Q: The target is the ascorbate-specific IIB component of a Bacillaceae PTS system: MNKKPEILMVCGAGLGSSFACEMNVEDVLKEQNMEAKLSHCDISTASSTPADVIVTGANFESQFKQYDIQIPIIYLQRMVDKNEIRDKLLPELEKL

The starting binder is: SSEEEEEEEEEALEQEYIEVAEVMQERQKRFIRMVKNGEDKKEIKKFKKKLKRLVKESKKFARKGKSKGAKMVRKQIKALEKVLKKAS

In silico complex, binder last:
């Protein structure tokens, strides 16, 4: 990884859940001694927000199909599950 | 069907509320542990700032929600506010 990846946490209803997810992602990155630029937004602004990868809840997948998003999107079954975050997020970060 | 889609959206929102409340509870426990263990004061202050922001964002998220999950979030907000005031 040659530079800090930009990771965008997205939810549909409000910023609270995406911020909570951001905190869990931060924990996983710290465990791995990795750095990244973390931000969060609602789904309506996700397509206009610069990022290298999007992390969101699997329950929003159908809503994301409405947007033309060209970067990888990681769908989490549980945003509180650090094992899932580690298993799905880290491989995508390695591809960057 | 639109009834299935509406039910799925309501369940998804409820799951989000529950997950936020879980994060709030875990972070409250971690903060209490940091203070009890006498961890570095700068690290405790940084963590406290993140908790205050979590409370602010959670209030926006749960402000008008009527579900069990929204009420759980508001309960965790009150618990965190008490802990934050005692630590000030």
């Amino acid at each position: 990884m040659n530079k800090k990846p930009e990771i965008l946490m997205v939810c549909g209803a409000g910023l609270g859940s995406s911020f909570a997810c951001e905190m869990n992602v931060e924990d996983v990155l710290k465990e791995q001694n990795m750095e990244a630029k973390l931000s969060h937004c609602d789904i309506s602004t996700a397509s206009s927000t610069p990022a290298d990868v999007i992390v969101t809840g699997a329950n929003f997948e159908s809503q994301f199909k409405q947007y033309d998003i060209q970067i990888p999107i990681i769908y989490l079954q549980r945003m509180v599950d650090k094992n899932e975050i580690r298993d799905k997020l880290l491989p995508e970060l390695e591809k960057l | 069907s639109s009834e299935e889609e509406e039910e799925e959206e309501e369940e998804a929102l409820e799951q989000e509320y529950i997950e936020v409340a879980e994060v709030m509870q875990e972070r409250q426990k971690r903060f209490i542990r940091m203070v009890k263990n006498g961890e570095d004061k700068k690290e405790i202050k940084k963590f406290k700032k993140k908790l205050k922001r979590l409370v602010k964002e959670s209030k926006k998220f749960a402000r008008k929600g009527k579900s069990k999950g929204a009420k759980m979030v508001r309960k965790q907000i009150k618990a965190l506010e008490k802990v934050l005031k005692k630590a000030s």

A: Every structure and outcome here is computed, and none is confirmed by experiment.

Q: Trial 1 edits the binder's Glu19 to Lys in helix 1 and Leu54 to Val in helix 2. Does that undermine the starting design?

A: Yes, predicted binding weakens. Glu19 lies against target Arg78 and Val80, while lysine keeps only Val80, perhaps repelled by the arginine. Val54 still meets target Phe19 and Met23, though with less bulk. The start remains the parent.

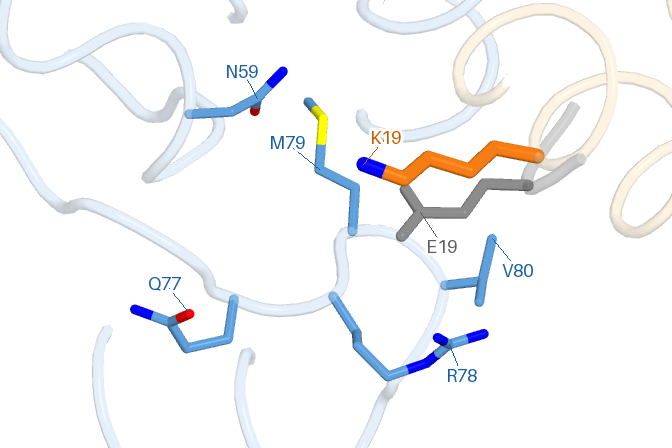
Glu19 to Lys near target Arg78 and Val80, with the old side chain gray, the new one orange and target residues blue. Each close-up shows one of several predicted models, with close polar atoms joined by dashes; a bond that most other predictions lack is treated as absent in the text.

Q: Tighter or looser after Val23 to Asp and Lys50 to Glu?

A: Neither, as modelled, so the parent stays. Position 23 trades packing on target Ala20 for a hydrogen bond to Asn24 and contact with Val80. Position 50 swaps its salt bridge from target Glu26 to Lys30 but sits near acidic Glu26 and Asp27. Gains and losses may cancel.

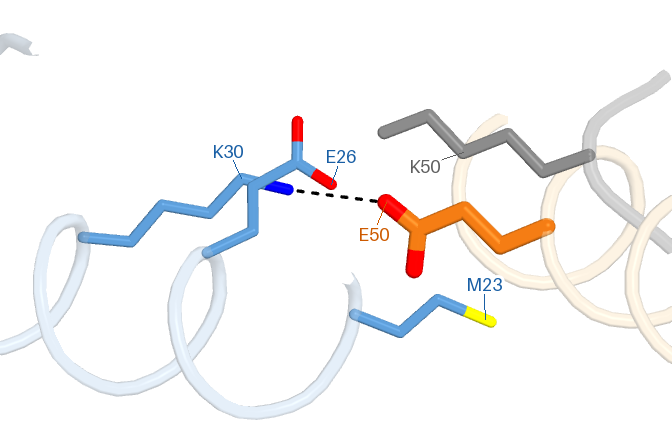
Lys50 to Glu beside target Glu26 and Lys30.

Q: Stronger, weaker or unchanged with Glu19 to Ile, Arg27 to Gln, Arg53 to Leu and Phe61 to Glu?

A: Far weaker, by prediction. In helix 1, Arg27 forms a salt bridge with target Asp27 and a hydrogen bond to Met23's backbone; glutamine only rests against Met23. Ile19 leaves target Arg78 and Val80 for Met79. In helix 2, Leu53 keeps target Phe19, while Glu61 moves from Gly16 to Ala13 and Gly14. No single edit can be blamed.

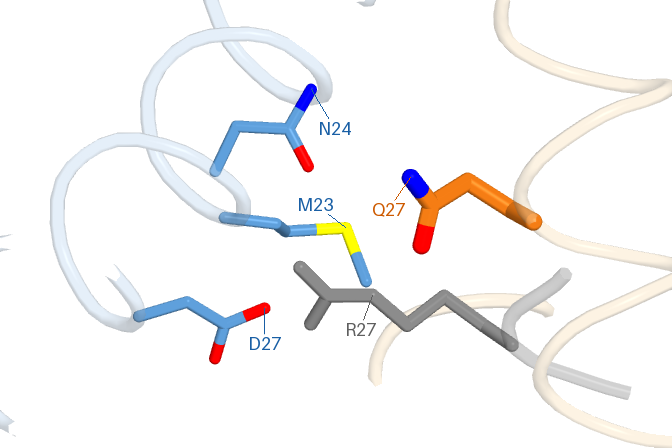
Arg27 to Gln beside target Met23, Asn24 and Asp27.

Q: Do Arg27 to Gln, Arg53 to Lys, Ala62 to Val and Arg63 to Lys leave binding intact?

A: No, they are expected to impair it. Gln27 hydrogen-bonds to target Asp27, but a neutral amide cannot replace the charge pairing, which is the likeliest cost. Lys53 still meets target Phe19, and positions 62 and 63 make no lasting contact before or after.

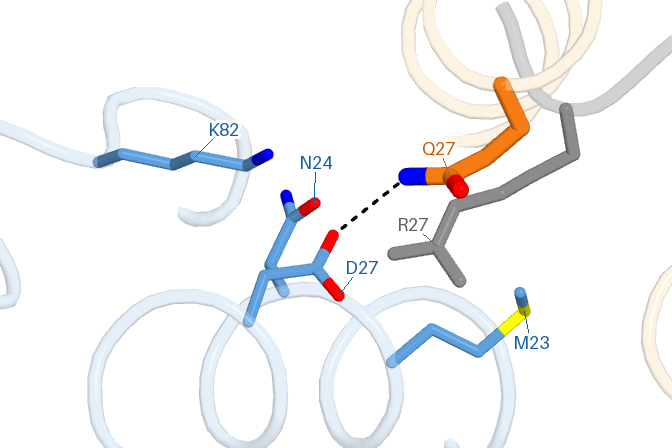
Arg27 to Gln with target Met23, Asp27 and Lys82.

Q: What follows from Glu22 to Pro, Arg27 to Gln, Glu57 to Asp and Phe61 to Leu?

A: Predicted binding becomes much weaker, and the binder cannot be placed reliably. The original residues supply salt bridges to target Arg78 and Asp27 and packing on Phe19 and Gly16. Proline, lacking a backbone NH, may also distort helix 1.

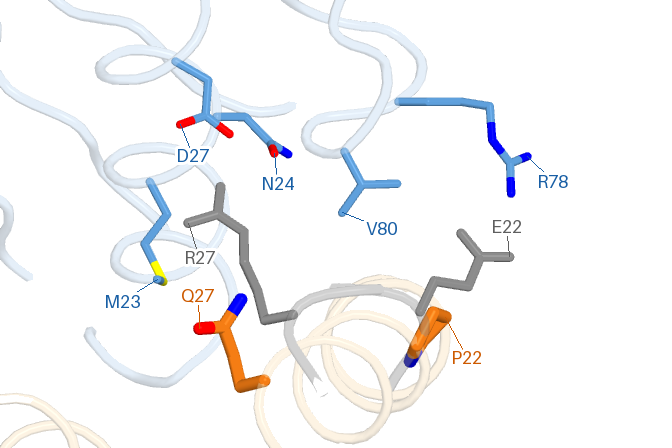
Arg27 to Gln and Glu22 to Pro, with target Asp27 and Arg78.

Q: Do Gln15 to Lys and Glu22 to Arg, both in helix 1, favour or disfavour binding?

A: They disfavour it in the prediction. Glu22's salt bridge to target Arg78 disappears, and Arg22 finds no stable partner. Lys15 leans on Arg78, which glutamine only grazes. Two new positive charges plausibly suit that arginine poorly.

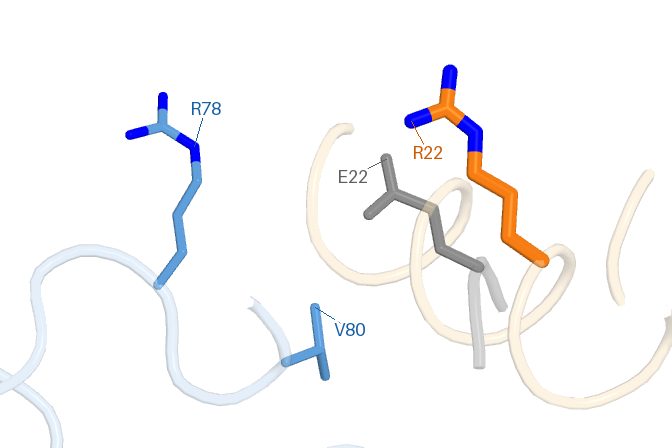
Glu22 to Arg near target Arg78 and Val80.

Q: Do Leu13 to Val and Val20 to Gly undermine the parent?

A: Yes, computed binding falls. Val13 makes firmer contact with target Ala13, but Gly20 loses valine's packing on target Ser17. Glycine may leave a gap and loosen helix 1.

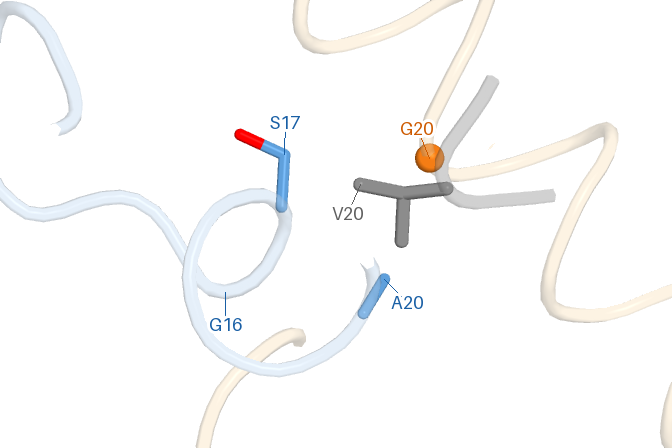
Val20 to Gly near target Ser17 and Ala20.

Q: Tighter or looser with Arg53 to Lys and Glu57 to Asn?

A: Tighter, as predicted, and this becomes the parent. Lys53 retains arginine's contact with target Phe19, while Asn57 only brushes that ring, which glutamate lies against. Removing an acid beside a hydrophobic surface may help, but the contacts show no clear gain.

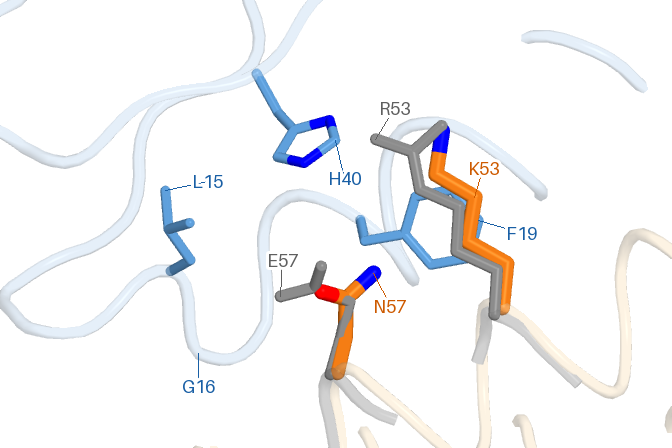
Glu57 to Asn and Arg53 to Lys around target Phe19.

Q: Where do Glu8 to Ala and Leu54 to Met belong: stronger, weaker or no change?

A: No predicted change, so neither is kept. Position 8 loses only a glancing touch on target Ser62. Met54 holds target Met23 but releases Phe19, as does Lys53. The binder's Val20 reaches that ring instead, perhaps compensating.

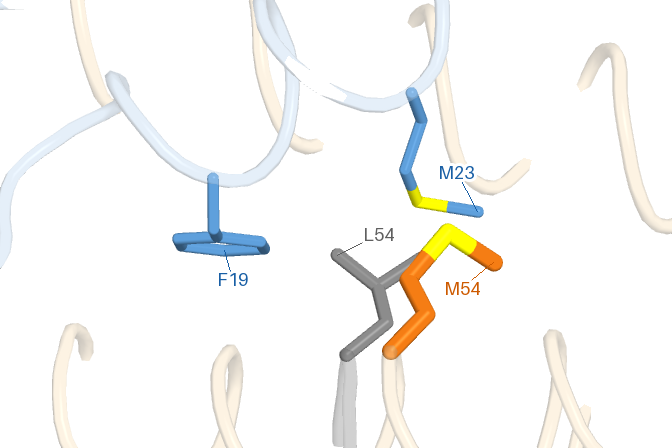
Leu54 to Met beside target Phe19 and Met23.

Q: Is binding left intact by Arg27 to Asn and Phe61 to Leu?

A: No, modelled binding suffers. Asparagine keeps contact with target Met23 but loses the Asp27 salt bridge and the hydrogen bonds to Met23 and Asn24, probably lacking both reach and charge. Leu61 merely skims target Gly16, which phenylalanine covers.

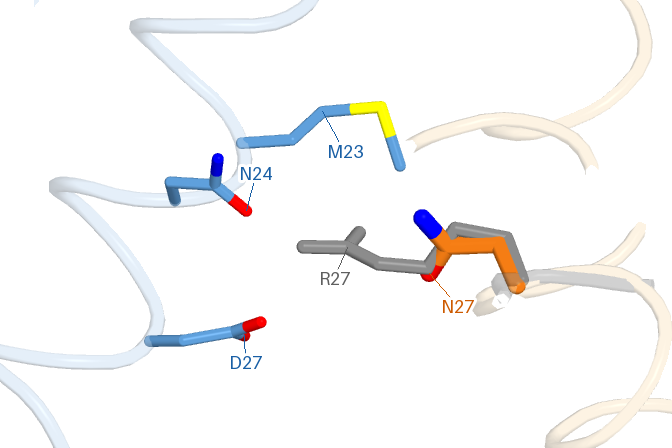
Arg27 to Asn with target Met23, Asn24 and Asp27.

Q: What do Glu9 to Leu and Phe61 to Met do to binding?

A: It is predicted to strengthen, and both edits carry forward. Glu9 hardly reaches target Gln63, whereas leucine settles against Phe60. The binder's Leu13 also gains target Phe60 and Ala13, suggesting a small hydrophobic cluster on helix 1. Met61 preserves the contact with target Gly16.

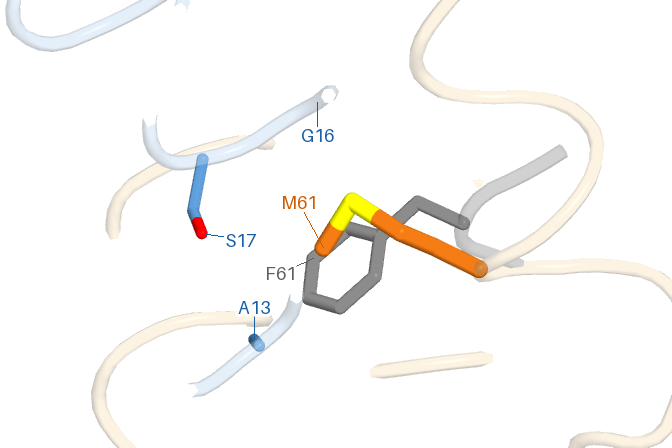
Phe61 to Met near target Ala13, Gly16 and Ser17.

Q: Is binding favoured or disfavoured by Glu4 to Leu, Leu13 to Lys, Asn57 to Leu and Ser58 to Asn?

A: Favoured, by computation, giving a new parent. In this parent, Asn57 touches target Leu15 and shares a backbone hydrogen bond with Gly16; leucine instead lies against both Leu15 and Phe19, a natural hydrophobic match. Asn58 packs against target Gly16 and bonds to its backbone, which serine scarcely reaches, while Met61 lets go of it. Lys13 keeps target Ala13 and Phe60 but loses Gly12, and position 4 stays clear. The helix 2 pair is a plausible source of the gain, though untested alone.

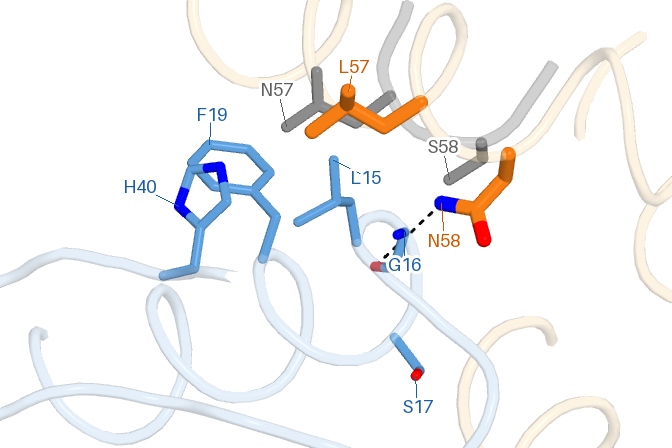
Asn57 to Leu and Ser58 to Asn, with target Leu15, Gly16 and Phe19.

Q: Do Leu9 to Trp, Glu19 to Tyr, Val20 to Ala and Arg27 to Gln undercut the parent?

A: Yes, expected binding drops. Trp9 reaches beyond target Phe60 to Gly12, Ile43 and Gln63. Tyr19 keeps its packing but moves a backbone-directed hydrogen bond from target Met79 to Gln77, and the smaller Ala20 still meets Ser17. Gln27 loses the salt bridge to target Asp27, and the broader packing may not make up for lost charges.

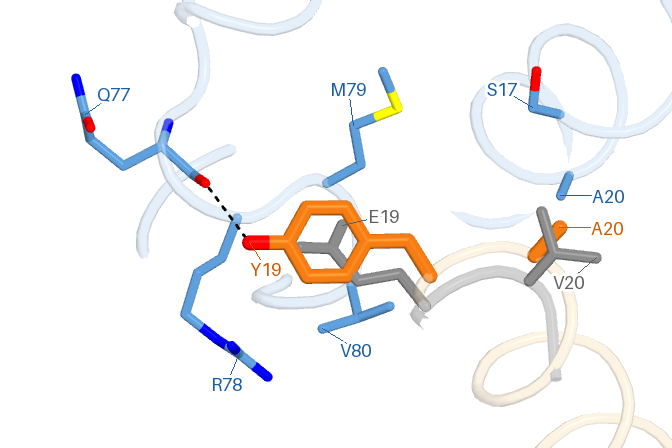
Glu19 to Tyr and Val20 to Ala, with target Ser17, Gln77 and Arg78.

Q: Tighter or looser after Glu3 to Leu and Lys46 to Tyr?

A: Neither, in the prediction, and the parent stands. Position 3 stays away from the target. Tyr46, on helix 2, adds packing and a hydrogen bond to target Glu26 where lysine has no steady contact, yet brings no evident benefit.

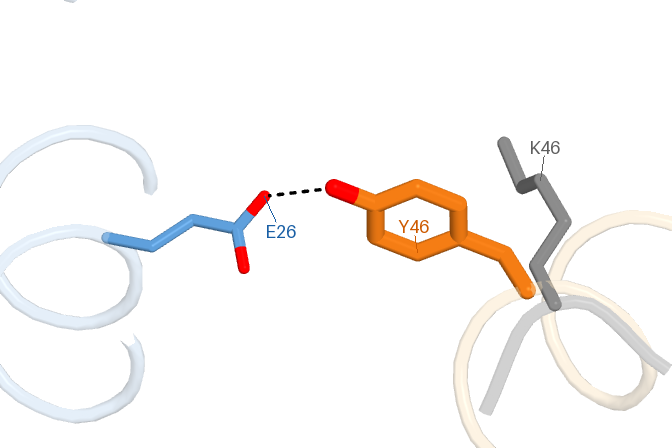
Lys46 to Tyr beside target Glu26.

Q: Stronger, weaker or unchanged with Glu16 to Asp and Asn58 to His?

A: Unchanged, as computed, so both are dropped. The shorter Asp16 keeps the hydrogen bond to target Ser17 but loses those to the Gly12 and Ala13 backbone. His58 touches target Gly16 without bonding, and Leu9 and Lys13 leave target Phe60. New hydrogen bonds from Ala12 and Gln15 to target Asn59 and Gln77 may offset this.

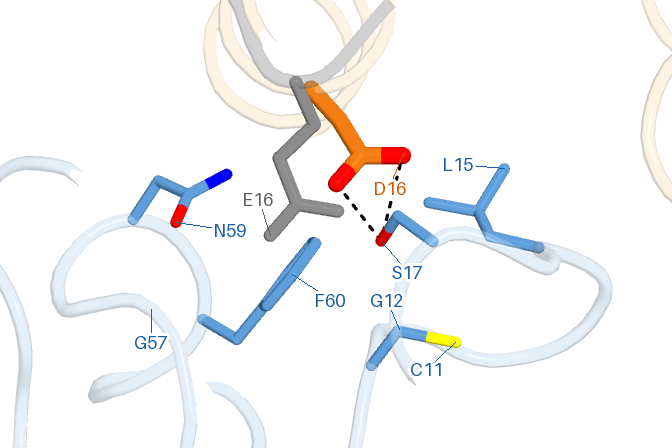
Glu16 to Asp with target Gly12, Ser17 and Phe60.

Q: Do Ala12 to Lys and Glu19 to Thr preserve binding?

A: No, they are predicted to weaken it. Alanine fits against target Asn59 and Phe60; the long lysine only grazes Asn59 and its neighbours, and Leu9 and Lys13 also lose Phe60, which suggests crowding. Thr19 still touches target Met79 but gives up that hydrogen bond and the contacts with Arg78 and Val80.

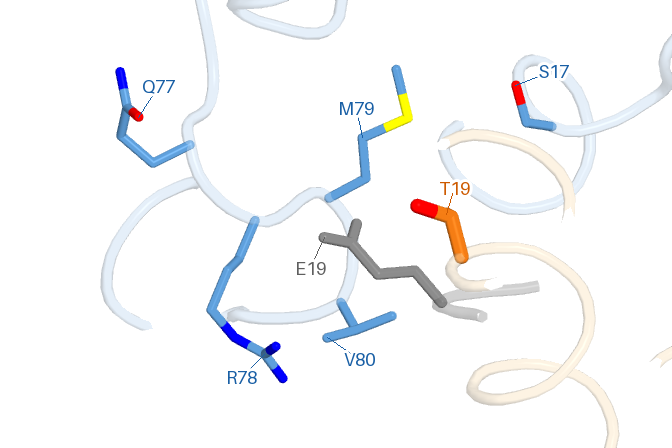
Glu19 to Thr beside target Arg78, Met79 and Val80.

Q: What is the consequence of Gln15 to Arg, Arg27 to Glu, Lys50 to Leu and Leu54 to Val?

A: Modelled binding is far weaker, with no dependable placement of the binder. The edits remove the partners of target Asp27 and Glu26 and shorten the side chain covering Phe19, Ala20 and Met23. Glu27 could repel target Asp27, and Arg15 could repel Arg78.

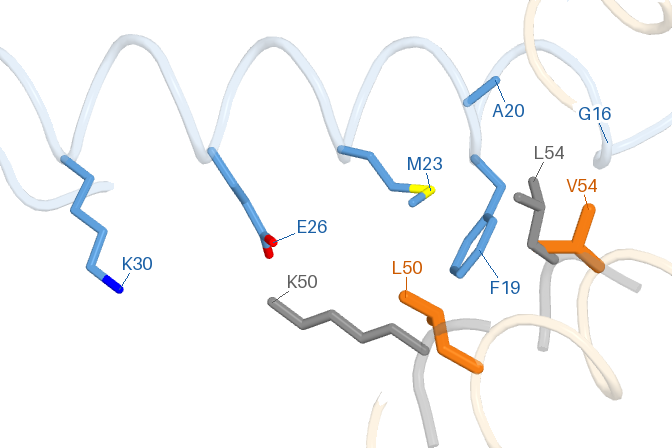
Lys50 to Leu and Leu54 to Val, with target Phe19, Met23 and Glu26.

Q: Which design is best overall?

A: The one from trial 12, predicted to bind far better than the start, with a confidently modelled interface. It carries Leu4, Leu9, Lys13, Lys53, Leu57, Asn58 and Met61: SSELEEEELEEAKEQEYIEVAEVMQERQKRFIRMVKNGEDKKEIKKFKKKLKKLVKLNKKMARKGKSKGAKMVRKQIKALEKVLKKAS

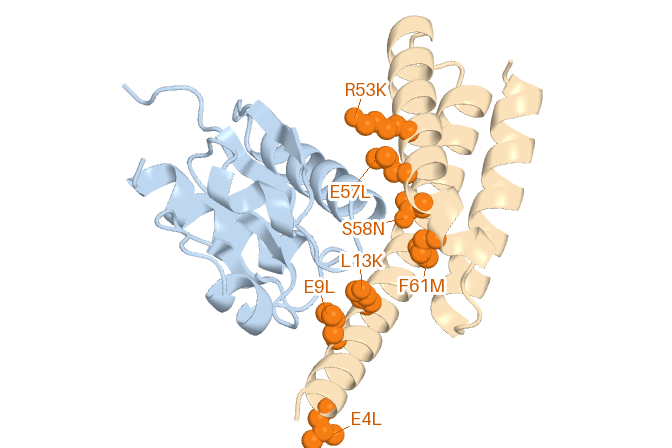
The final complex, with the target pale blue, the binder pale orange and side chains that differ from the start as orange spheres.

Q: What does this target want from a binder?

A: The predictions favour hydrophobic cover flanked by matched charges, although every trial combines edits, so individual roles are inferred. On helix 1, they favour Leu9 and a small Ala12 against target Phe60, an acid at 16 bonding to Ser17, and Val20 packed against that serine. Glu19 and Glu22 suit the region around target Arg78, and Arg27 pairs with target Asp27. On helix 2, they favour Leu54 and Leu57 over target Leu15, Phe19 and Met23, with Asn58 bonding to Gly16's backbone. Binder positions 3, 8, 23, 46 and 50 appear more tolerant.

The things to avoid are positive charge near target Arg78, bulk at binder position 12, smaller side chains at 20 or 54, and proline within helix 1. Every trial that replaces Glu19, Glu22 or Arg27 is predicted to bind more weakly.